User: The target is the phospholipid transport system transporter-binding protein from Undibacterium.

Target sequence: MYTVTGELSHDNANAVVAAGLSAIAAGQSAFDLSALTKIDSSAVAVMIAWQRQAIQKGVQLQFSGYSASLLSLLALYGLNEQFQLHTPERH

Starting nanobody, numbered sequentially along the chain: QVQLVETGGGLVQPGGSLRLSCTASGFTLSGEILTWYRQAPGKQRELVAVIEDEGNGPNYTDSVRGRFTISRDNTKNMVYLQMNSLKPEDTAVYYCNVISDNSWGQGTQVTVSS

A model of the two together, with the target as the first chain:
């Protein structure tokens, strides 16, 4: 399981993308988002980048520990069904 | 090393259209995930549109879906944002960006005012 840390924001998106791509290349497919300290709309682009590389490697990514705010962002962009998410623990 | 230059902004009436262009230098856009962001006064910069080089079609924030179209021209190393049916709430500085590189240009101002 790969734990994503730090900020997932437009100021830091490229670093977060690169770290996740390295984890996918190392064979990790379970991403834990619970340690993220800040999330903005750039999270959408970051997750698309990870998913594209995972698809190229034939890997299905699973995401856990995400906030209600992230779910709302994904829905805003019509992506709430594009990713494998653990069943939300609220709503 | 990577440079992004946004152009095409301006003053437009509600219901009008603008086409933004972004020219990239220092790298090639082929294979990259390209984005348009915007930042209105006093607000956080927000993702407006994202386009992959291959795979799924473009994605848009809900408030612009059906009105804005992101496109790319890899041969010209450019990305575009066609903005139709513009509203006052679209007033912002618009930025293009490449997700793999955290370079930001100066942006281009779009002002929608009656």
């Amino acid at each position: 399981m790969y734990t994503v840390t730090g900020e997932l924001s437009h100021d830091n998106a490229n670093a977060v993308v690169a770290a996740g791509l390295s984890a996918i290349a190392a064979g990790q497919s379970a991403f834990d988002l619970s340690a993220l300290t800040k999330i903005d709309s750039s999270a959408v682009a970051v997750m698309i980048a990870w998913q594209r590389q995972a698809i190229q490697k034939g890997v299905q990514l699973q995401f856990s520990g995400y906030s209600a705010s992230l779910l709302s962002l994904l829905a805003l962009y019509g992506l709430n069904e594009q990713f494998q998410l653990h069943t939300p623990e609220r709503h | 090393q990577v440079q992004l230059v946004e152009t095409g902004g301006g003053l437009v009436q509600p219901g009008g259209s603008l086409r933004l262009s972004c020219t990239a230098s220092g790298f090639t856009l082929s294979g990259e995930i390209l984005t348009w962001y915007r930042q209105a006064p006093g607000k956080q910069r927000e993702l407006v549109a994202v386009i992959e080089d291959e795979g799924n079609g473009p994605n848009y924030t809900d408030s612009v879906r059906g009105r804005f179209t992101i496109s790319r021209d890899n041969t010209k190393n450019m990305v575009y944002l066609q903005m139709n049916s513009l509203k006052p709430e679209d007033t912002a500085v618009y930025y293009c960006n490449v997700i793999s590189d955290n370079s930001w240009g100066q942006g281009t101002q779009v002002t929608v005012s009656s």

All structures and binding effects here are computed, not measured.

Should I expect methionine in place of the binder's Ile33 to boost binding?

Expert: No, expect essentially no change. Ile33, in CDR1, rests against the target's helical residues Ile48, Ala49 and Arg52. Methionine keeps the first two and trades Arg52 for Ala45. One nonpolar chain seems to stand in for the other, and the starting design remains the parent sequence.

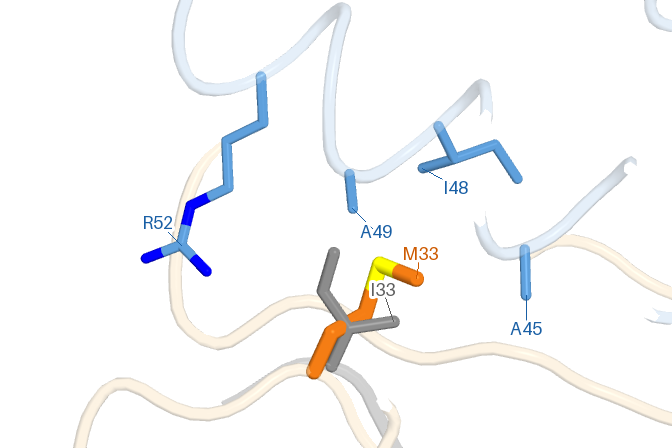
Methionine (orange) in place of the binder's Ile33 (gray), with target residues Ala45, Ile48, Ala49 and Arg52 in blue. Dashes in these pictures mark polar contacts in a single prediction; the text counts only contacts that most of the models share.

User: Predict the direction in which threonine in place of the binder's Ser100 shifts affinity.

Expert: Downward; affinity likely drops sharply. This CDR3 serine only grazes the target's Asn14, and the mutant cannot be placed reliably on the target. Threonine adds just a methyl group, and the contacts do not explain so large a loss. Serine stays.

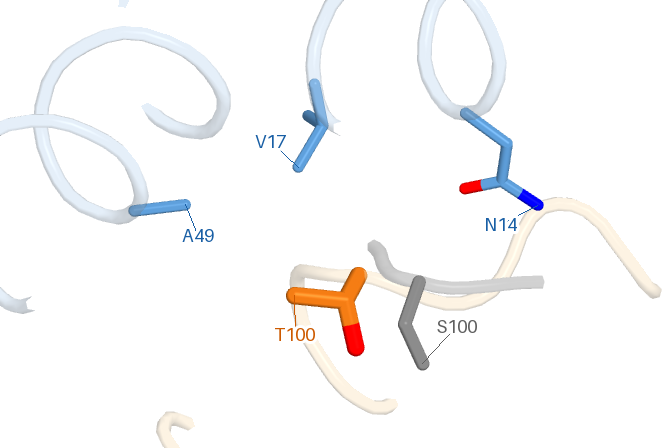
Threonine in place of Ser100, with target residues Asn14, Val17 and Ala49.

User: Comment on whether tyrosine in place of the binder's Ile33 favours or disfavours binding.

Expert: It is predicted to disfavour binding strongly. Isoleucine fits against the target's Ile48, Ala49 and Arg52, whereas tyrosine yields no dependable model of the complex. A broad, rigid ring may be too much to fit against this helix, and the substitution is dropped.

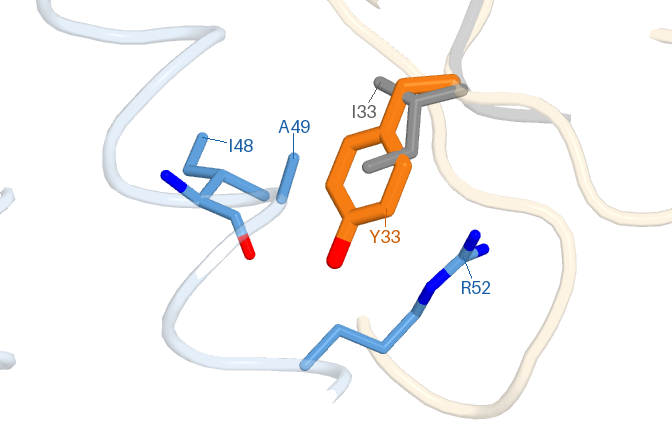
Tyrosine in place of Ile33, laid onto the parent's pose, with target residues Ile48, Ala49 and Arg52.

User: Any binding benefit from leucine in place of the binder's Ile33?

Expert: Yes, a predicted benefit. Leucine meets the same target residues, Ile48, Ala49 and Arg52, and the binder's Glu52 now also leans on Arg52. Leucine matches isoleucine in size but branches farther from the backbone, which may let it settle more comfortably on the helix. This mutant becomes the parent sequence.

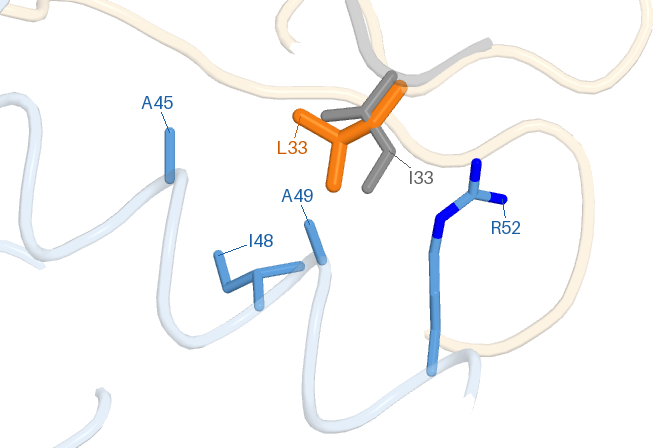
Leucine in place of Ile33, with target residues Ala45, Ile48, Ala49 and Arg52.

User: Verdict on glutamine in place of the binder's Asp101?

Expert: Beneficial, by prediction. Either residue at this CDR3 position only brushes the target's Asn14, but the binder's Ile99 gains contact with the target's Ala13. Exchanging a negative charge for a longer, neutral amide may help indirectly, by changing how the loop sits. Gln101 joins Leu33 in the parent sequence.

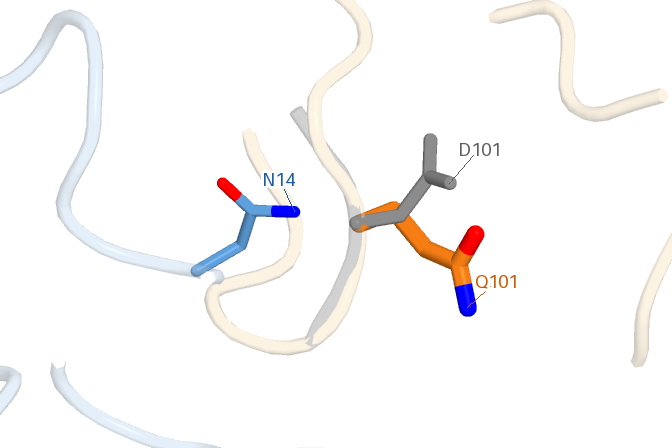
Glutamine in place of Asp101, with target residue Asn14.

User: Classify binding with threonine in place of the binder's Asp53 as increased, decreased, or unchanged.

Expert: Decreased, in the prediction. Asp53, in CDR2, has no consistent contact with the target, while threonine forms a hydrogen bond to the target's Arg52. However, the binder's Leu33 and Ile99 lose their respective contacts with the target's Ala45 and Ala13. The new bond may not repay that packing, or the loss of a negative charge near arginine. Aspartate stays.

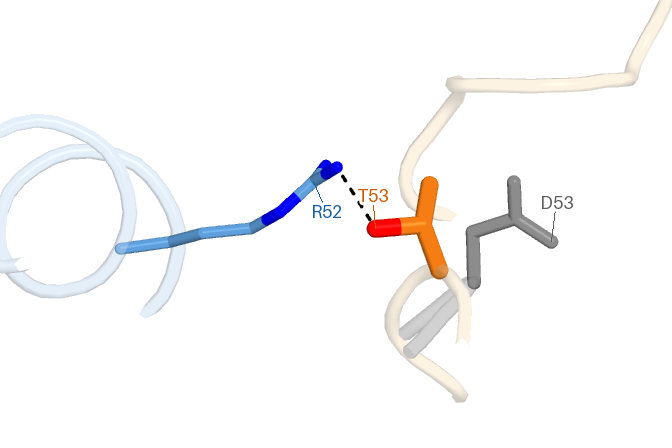
Threonine in place of Asp53, with target residue Arg52.

User: Should I expect glycine in place of the binder's Ser100 to boost binding?

Expert: No, expect a decline. Contact with the target's Asn14 remains marginal, and the binder's Tyr37 even gains a hydrogen bond to the target's Ser42, so the contacts do not account for it. Glycine may make CDR3 more flexible and costlier to hold in position. The parent sequence keeps serine.

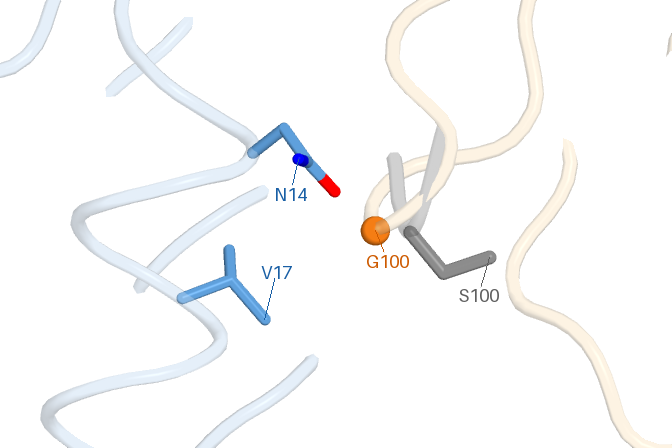
Glycine in place of Ser100, with target residues Asn14 and Val17.

User: Predict which way leucine in place of the binder's Thr35 shifts affinity.

Expert: Neither way; affinity is likely about the same. In CDR1, threonine hardly reaches the target's Ala45, while the larger leucine presses against it. In exchange, the binder's Leu33 loses Ala45 and its Ile99 loses the target's Ala13. The binder's Tyr37 also swaps packing for a hydrogen bond at the target's Ser42. Gains and losses appear to cancel, and Thr35 stays.

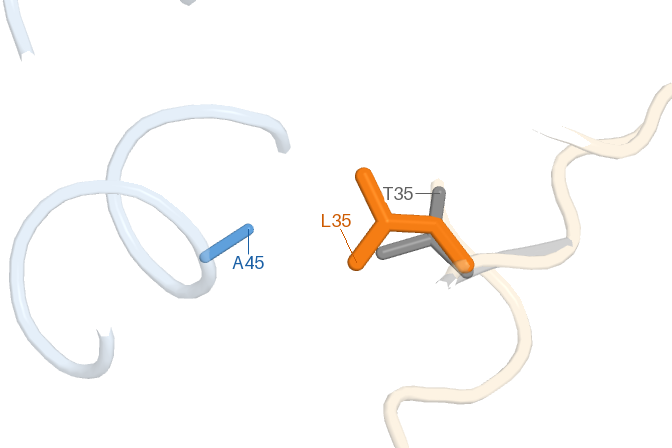
Leucine in place of Thr35, with target residue Ala45.

User: Does aspartate in place of the binder's Leu33 favour or disfavour binding?

Expert: It is expected to disfavour binding heavily. In the current parent, leucine covers the target's Ala45, Ile48 and Ala49; with aspartate, no convincing bound arrangement emerges. A carboxylate would probably have to shed water against these nonpolar side chains with little in return. Leucine is retained.

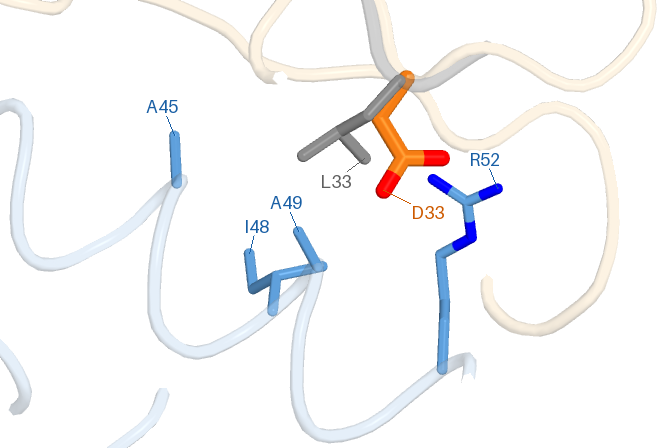
Aspartate in place of Leu33, laid onto the parent's pose, with target residues Ala45, Ile48, Ala49 and Arg52.

User: Any binding benefit from aspartate in place of the binder's Asn59?

Expert: None. It's a major predicted liability. Asn59, in CDR2, lies against the target's Leu79, and the mutant has no trustworthy placement on the target. The two side chains are nearly the same shape, which points to the charge being unwelcome beside a hydrophobic residue. The parent sequence is unchanged.

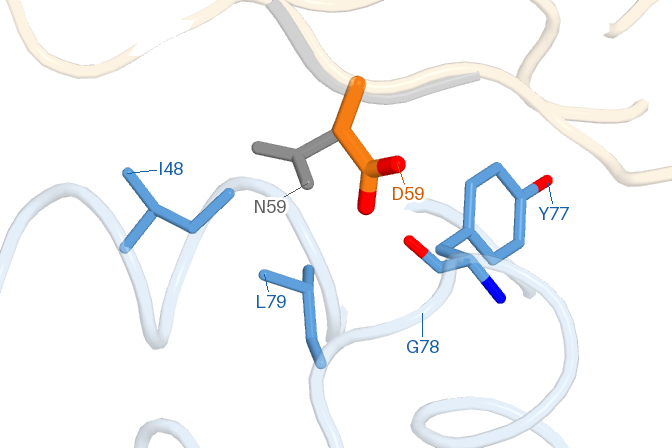
Aspartate in place of Asn59, laid onto the parent's pose, with target residues Ile48, Tyr77, Gly78 and Leu79.

User: Verdict on lysine in place of the binder's Gly57?

Expert: Neutral, as modelled. Neither residue at this CDR2 position makes lasting contact with the target. The long, charged side chain probably stays in solvent, where it neither helps nor hinders. It is not carried forward.

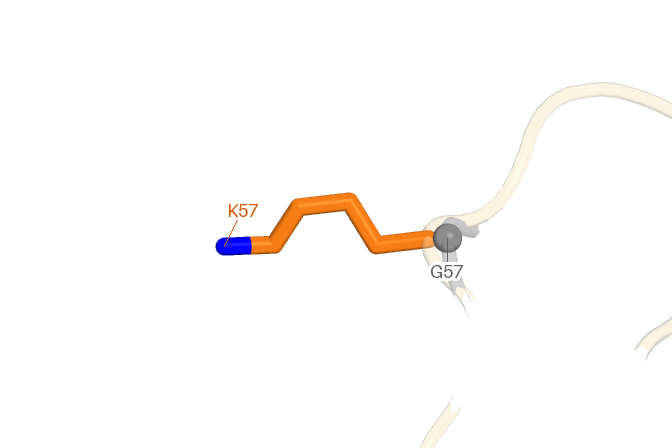
Lysine in place of Gly57, with no target residue close enough to be drawn.

User: With phenylalanine in place of the binder's Leu33, is binding increased, decreased, or unchanged?

Expert: Greatly decreased, the prediction says. The ring keeps the target's Ile48 and Ala49 but touches Arg52 instead of Ala45. Other binder contacts shift too: Asn59 replaces Val50 against the target's Ile48, and Ile99 moves from the target's Ala13 to Ala45. Together with the tyrosine mutant, this suggests that aromatic bulk upsets the fit even when it is wholly nonpolar. Leucine stays.

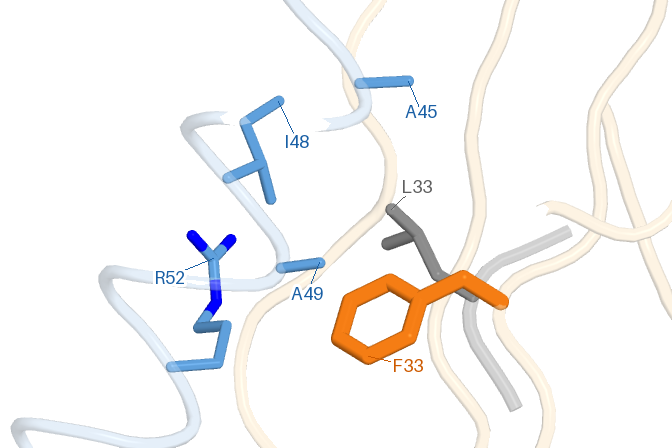
Phenylalanine in place of Leu33, with target residues Ala45, Ile48, Ala49 and Arg52.

User: Should I expect histidine in place of the binder's Gly31 to boost binding?

Expert: No, expect no real change. This CDR1 residue hydrogen-bonds to the target's Arg52 through its backbone, and histidine does the same, which may be why the side chain matters little. The binder's Ile99 loses the target's Ala13 without evident cost. Glycine remains in the parent sequence.

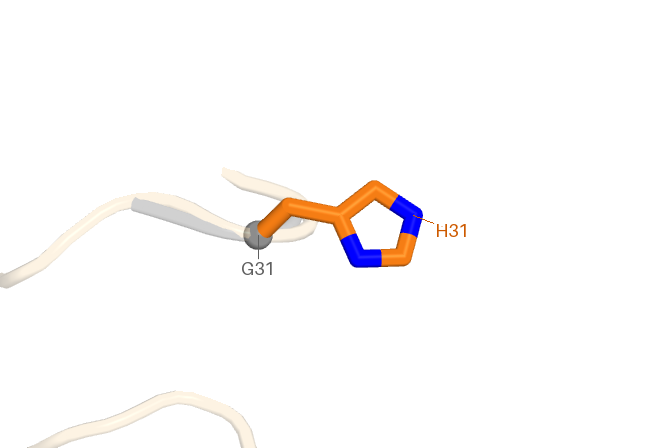
Histidine in place of Gly31, with no target residue drawn.

User: Predict the direction in which methionine in place of the binder's Glu52 shifts affinity.

Expert: Downward; affinity likely drops. Both side chains reach from CDR2 to the target's Ile48 and Arg52, although the mutant's Leu33 loses the target's Ala45. Methionine supplies packing but no negative charge, so a lost attraction to the arginine is a plausible cause. Glutamate is kept.

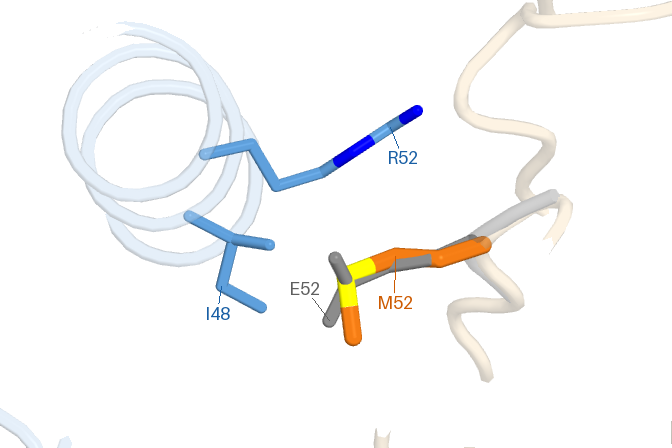
Methionine in place of Glu52, with target residues Ile48 and Arg52.

User: Comment on whether tyrosine in place of the binder's Asp53 favours or disfavours binding.

Expert: It strongly disfavours predicted binding. Tyrosine lies against the target's Arg52 where aspartate has no stable contact, but the binder's Leu33 loses the target's Ala45. As with threonine here, a new contact accompanies a poorer result. Aspartate may attract Arg52 from a distance or support the shape of CDR2, and it stays.

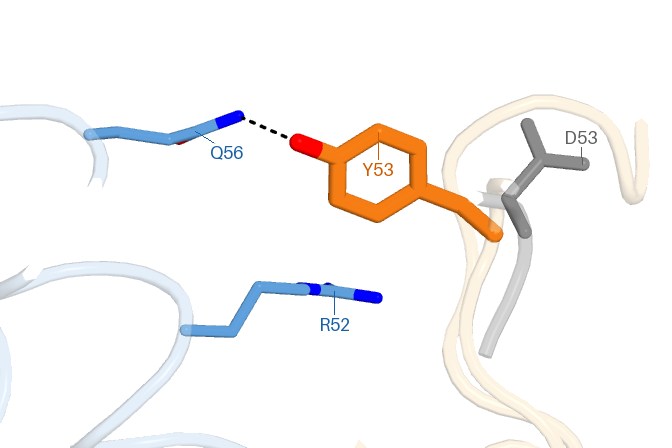
Tyrosine in place of Asp53, with target residues Arg52 and Gln56.

User: Any binding benefit from valine in place of the binder's Asn59?

Expert: Yes, a large predicted benefit. Asparagine rests only on the target's Leu79, whereas valine nestles against Ile48, Tyr77 and Leu79 together. A compact nonpolar side chain seems to suit this hydrophobic patch between helix and loop, consistent with aspartate's poor showing. That apparently outweighs the binder's Leu33 and Ile99 losing the target's Ala45 and Ala13. Val59 enters the parent sequence.

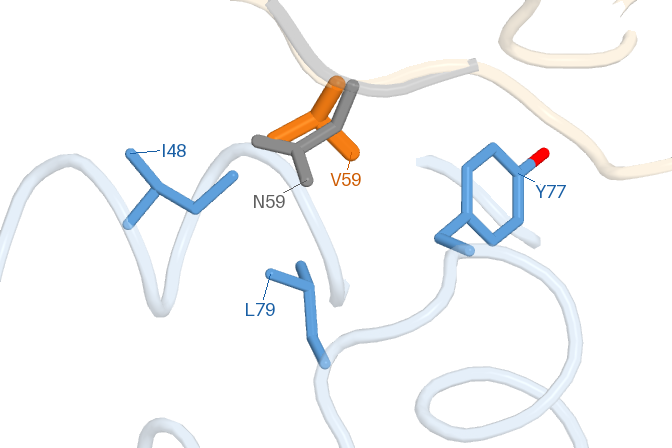
Valine in place of Asn59, with target residues Ile48, Tyr77 and Leu79.

User: Verdict on lysine in place of the binder's Leu33?

Expert: Predicted to be severely detrimental. Leucine now sits against the target's Ile48, Ala49 and Arg52, and the lysine mutant gives no reliable complex. Its positive charge would lie beside nonpolar residues and an arginine, probably a poor match for both. Leucine is kept.

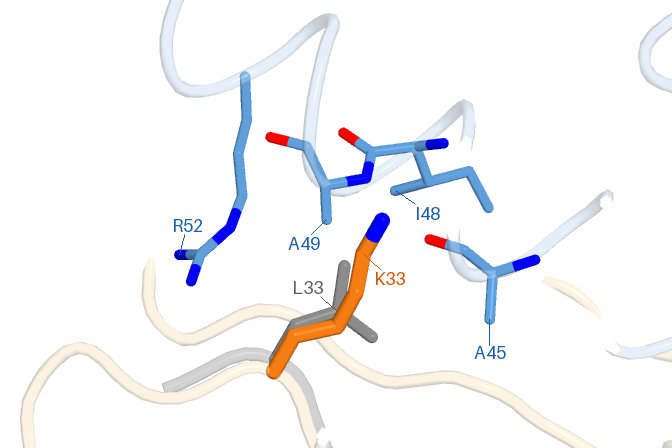
Lysine in place of Leu33, laid onto the parent's pose, with target residues Ala45, Ile48, Ala49 and Arg52.

User: In the present parent sequence, classify binding with threonine in place of Ser100 as increased, decreased, or unchanged.

Expert: Essentially unchanged, as computed. Both residues just skim the target's Asn14, and serine stays. The same substitution is predicted to be very damaging in the starting design, so its effect depends on the surrounding sequence. Perhaps the improved interface absorbs a small disturbance in CDR3, though no single substitution can be credited for that.

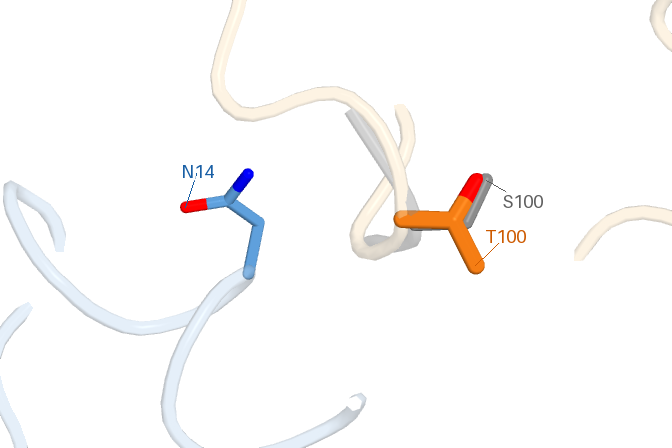
Threonine in place of Ser100, with target residue Asn14.

User: Which design comes out best overall?

Expert: The one carrying Leu33, Val59 and Gln101, which is predicted to bind far better than the starting design and has a confidently modelled interface.

Its sequence: QVQLVETGGGLVQPGGSLRLSCTASGFTLSGELLTWYRQAPGKQRELVAVIEDEGNGPVYTDSVRGRFTISRDNTKNMVYLQMNSLKPEDTAVYYCNVISQNSWGQGTQVTVSS

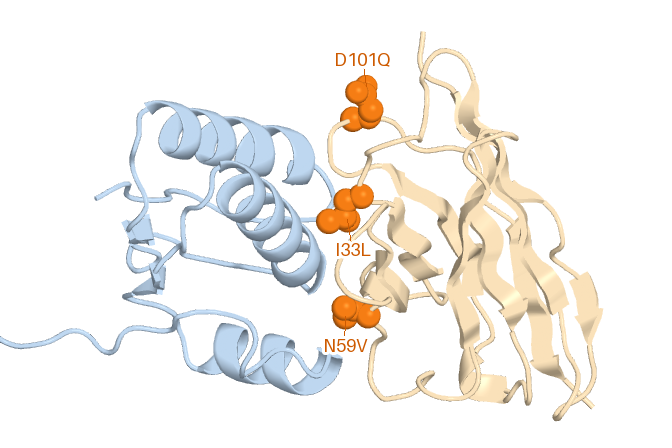
The final complex, with the target pale blue, the binder pale orange and the side chains that differ from the start as orange spheres.

User: What does this target want from a binder?

Expert: The predictions favour closely fitted nonpolar side chains around the target's Ile48. Binder position 33 does best with leucine, tolerates isoleucine or methionine, and fares badly with rings or charges. Position 59 does best with valine, which also reaches the target's Tyr77 and Leu79, and poorly with aspartate. Near the target's Arg52, the binder's acidic Glu52 and Asp53 are preferred, while position 31 contributes through its backbone.

The binder's framework carries much of the remaining modelled interface, although its preferences are untested. Leu47 meets the target's Ser41, Val44, Ala45 and Tyr77; Tyr37 meets Ser42; Thr61 meets Tyr77; Asp62 and Arg65 hydrogen-bond to the backbone of Leu76; and Arg45 and Trp104 lie against His10.

In CDR3, Ile99 and Asn102 touch the target's Val17 and Asn14. Between them, the predictions favour keeping serine at 100, avoiding glycine there, and choosing glutamine over aspartate at 101.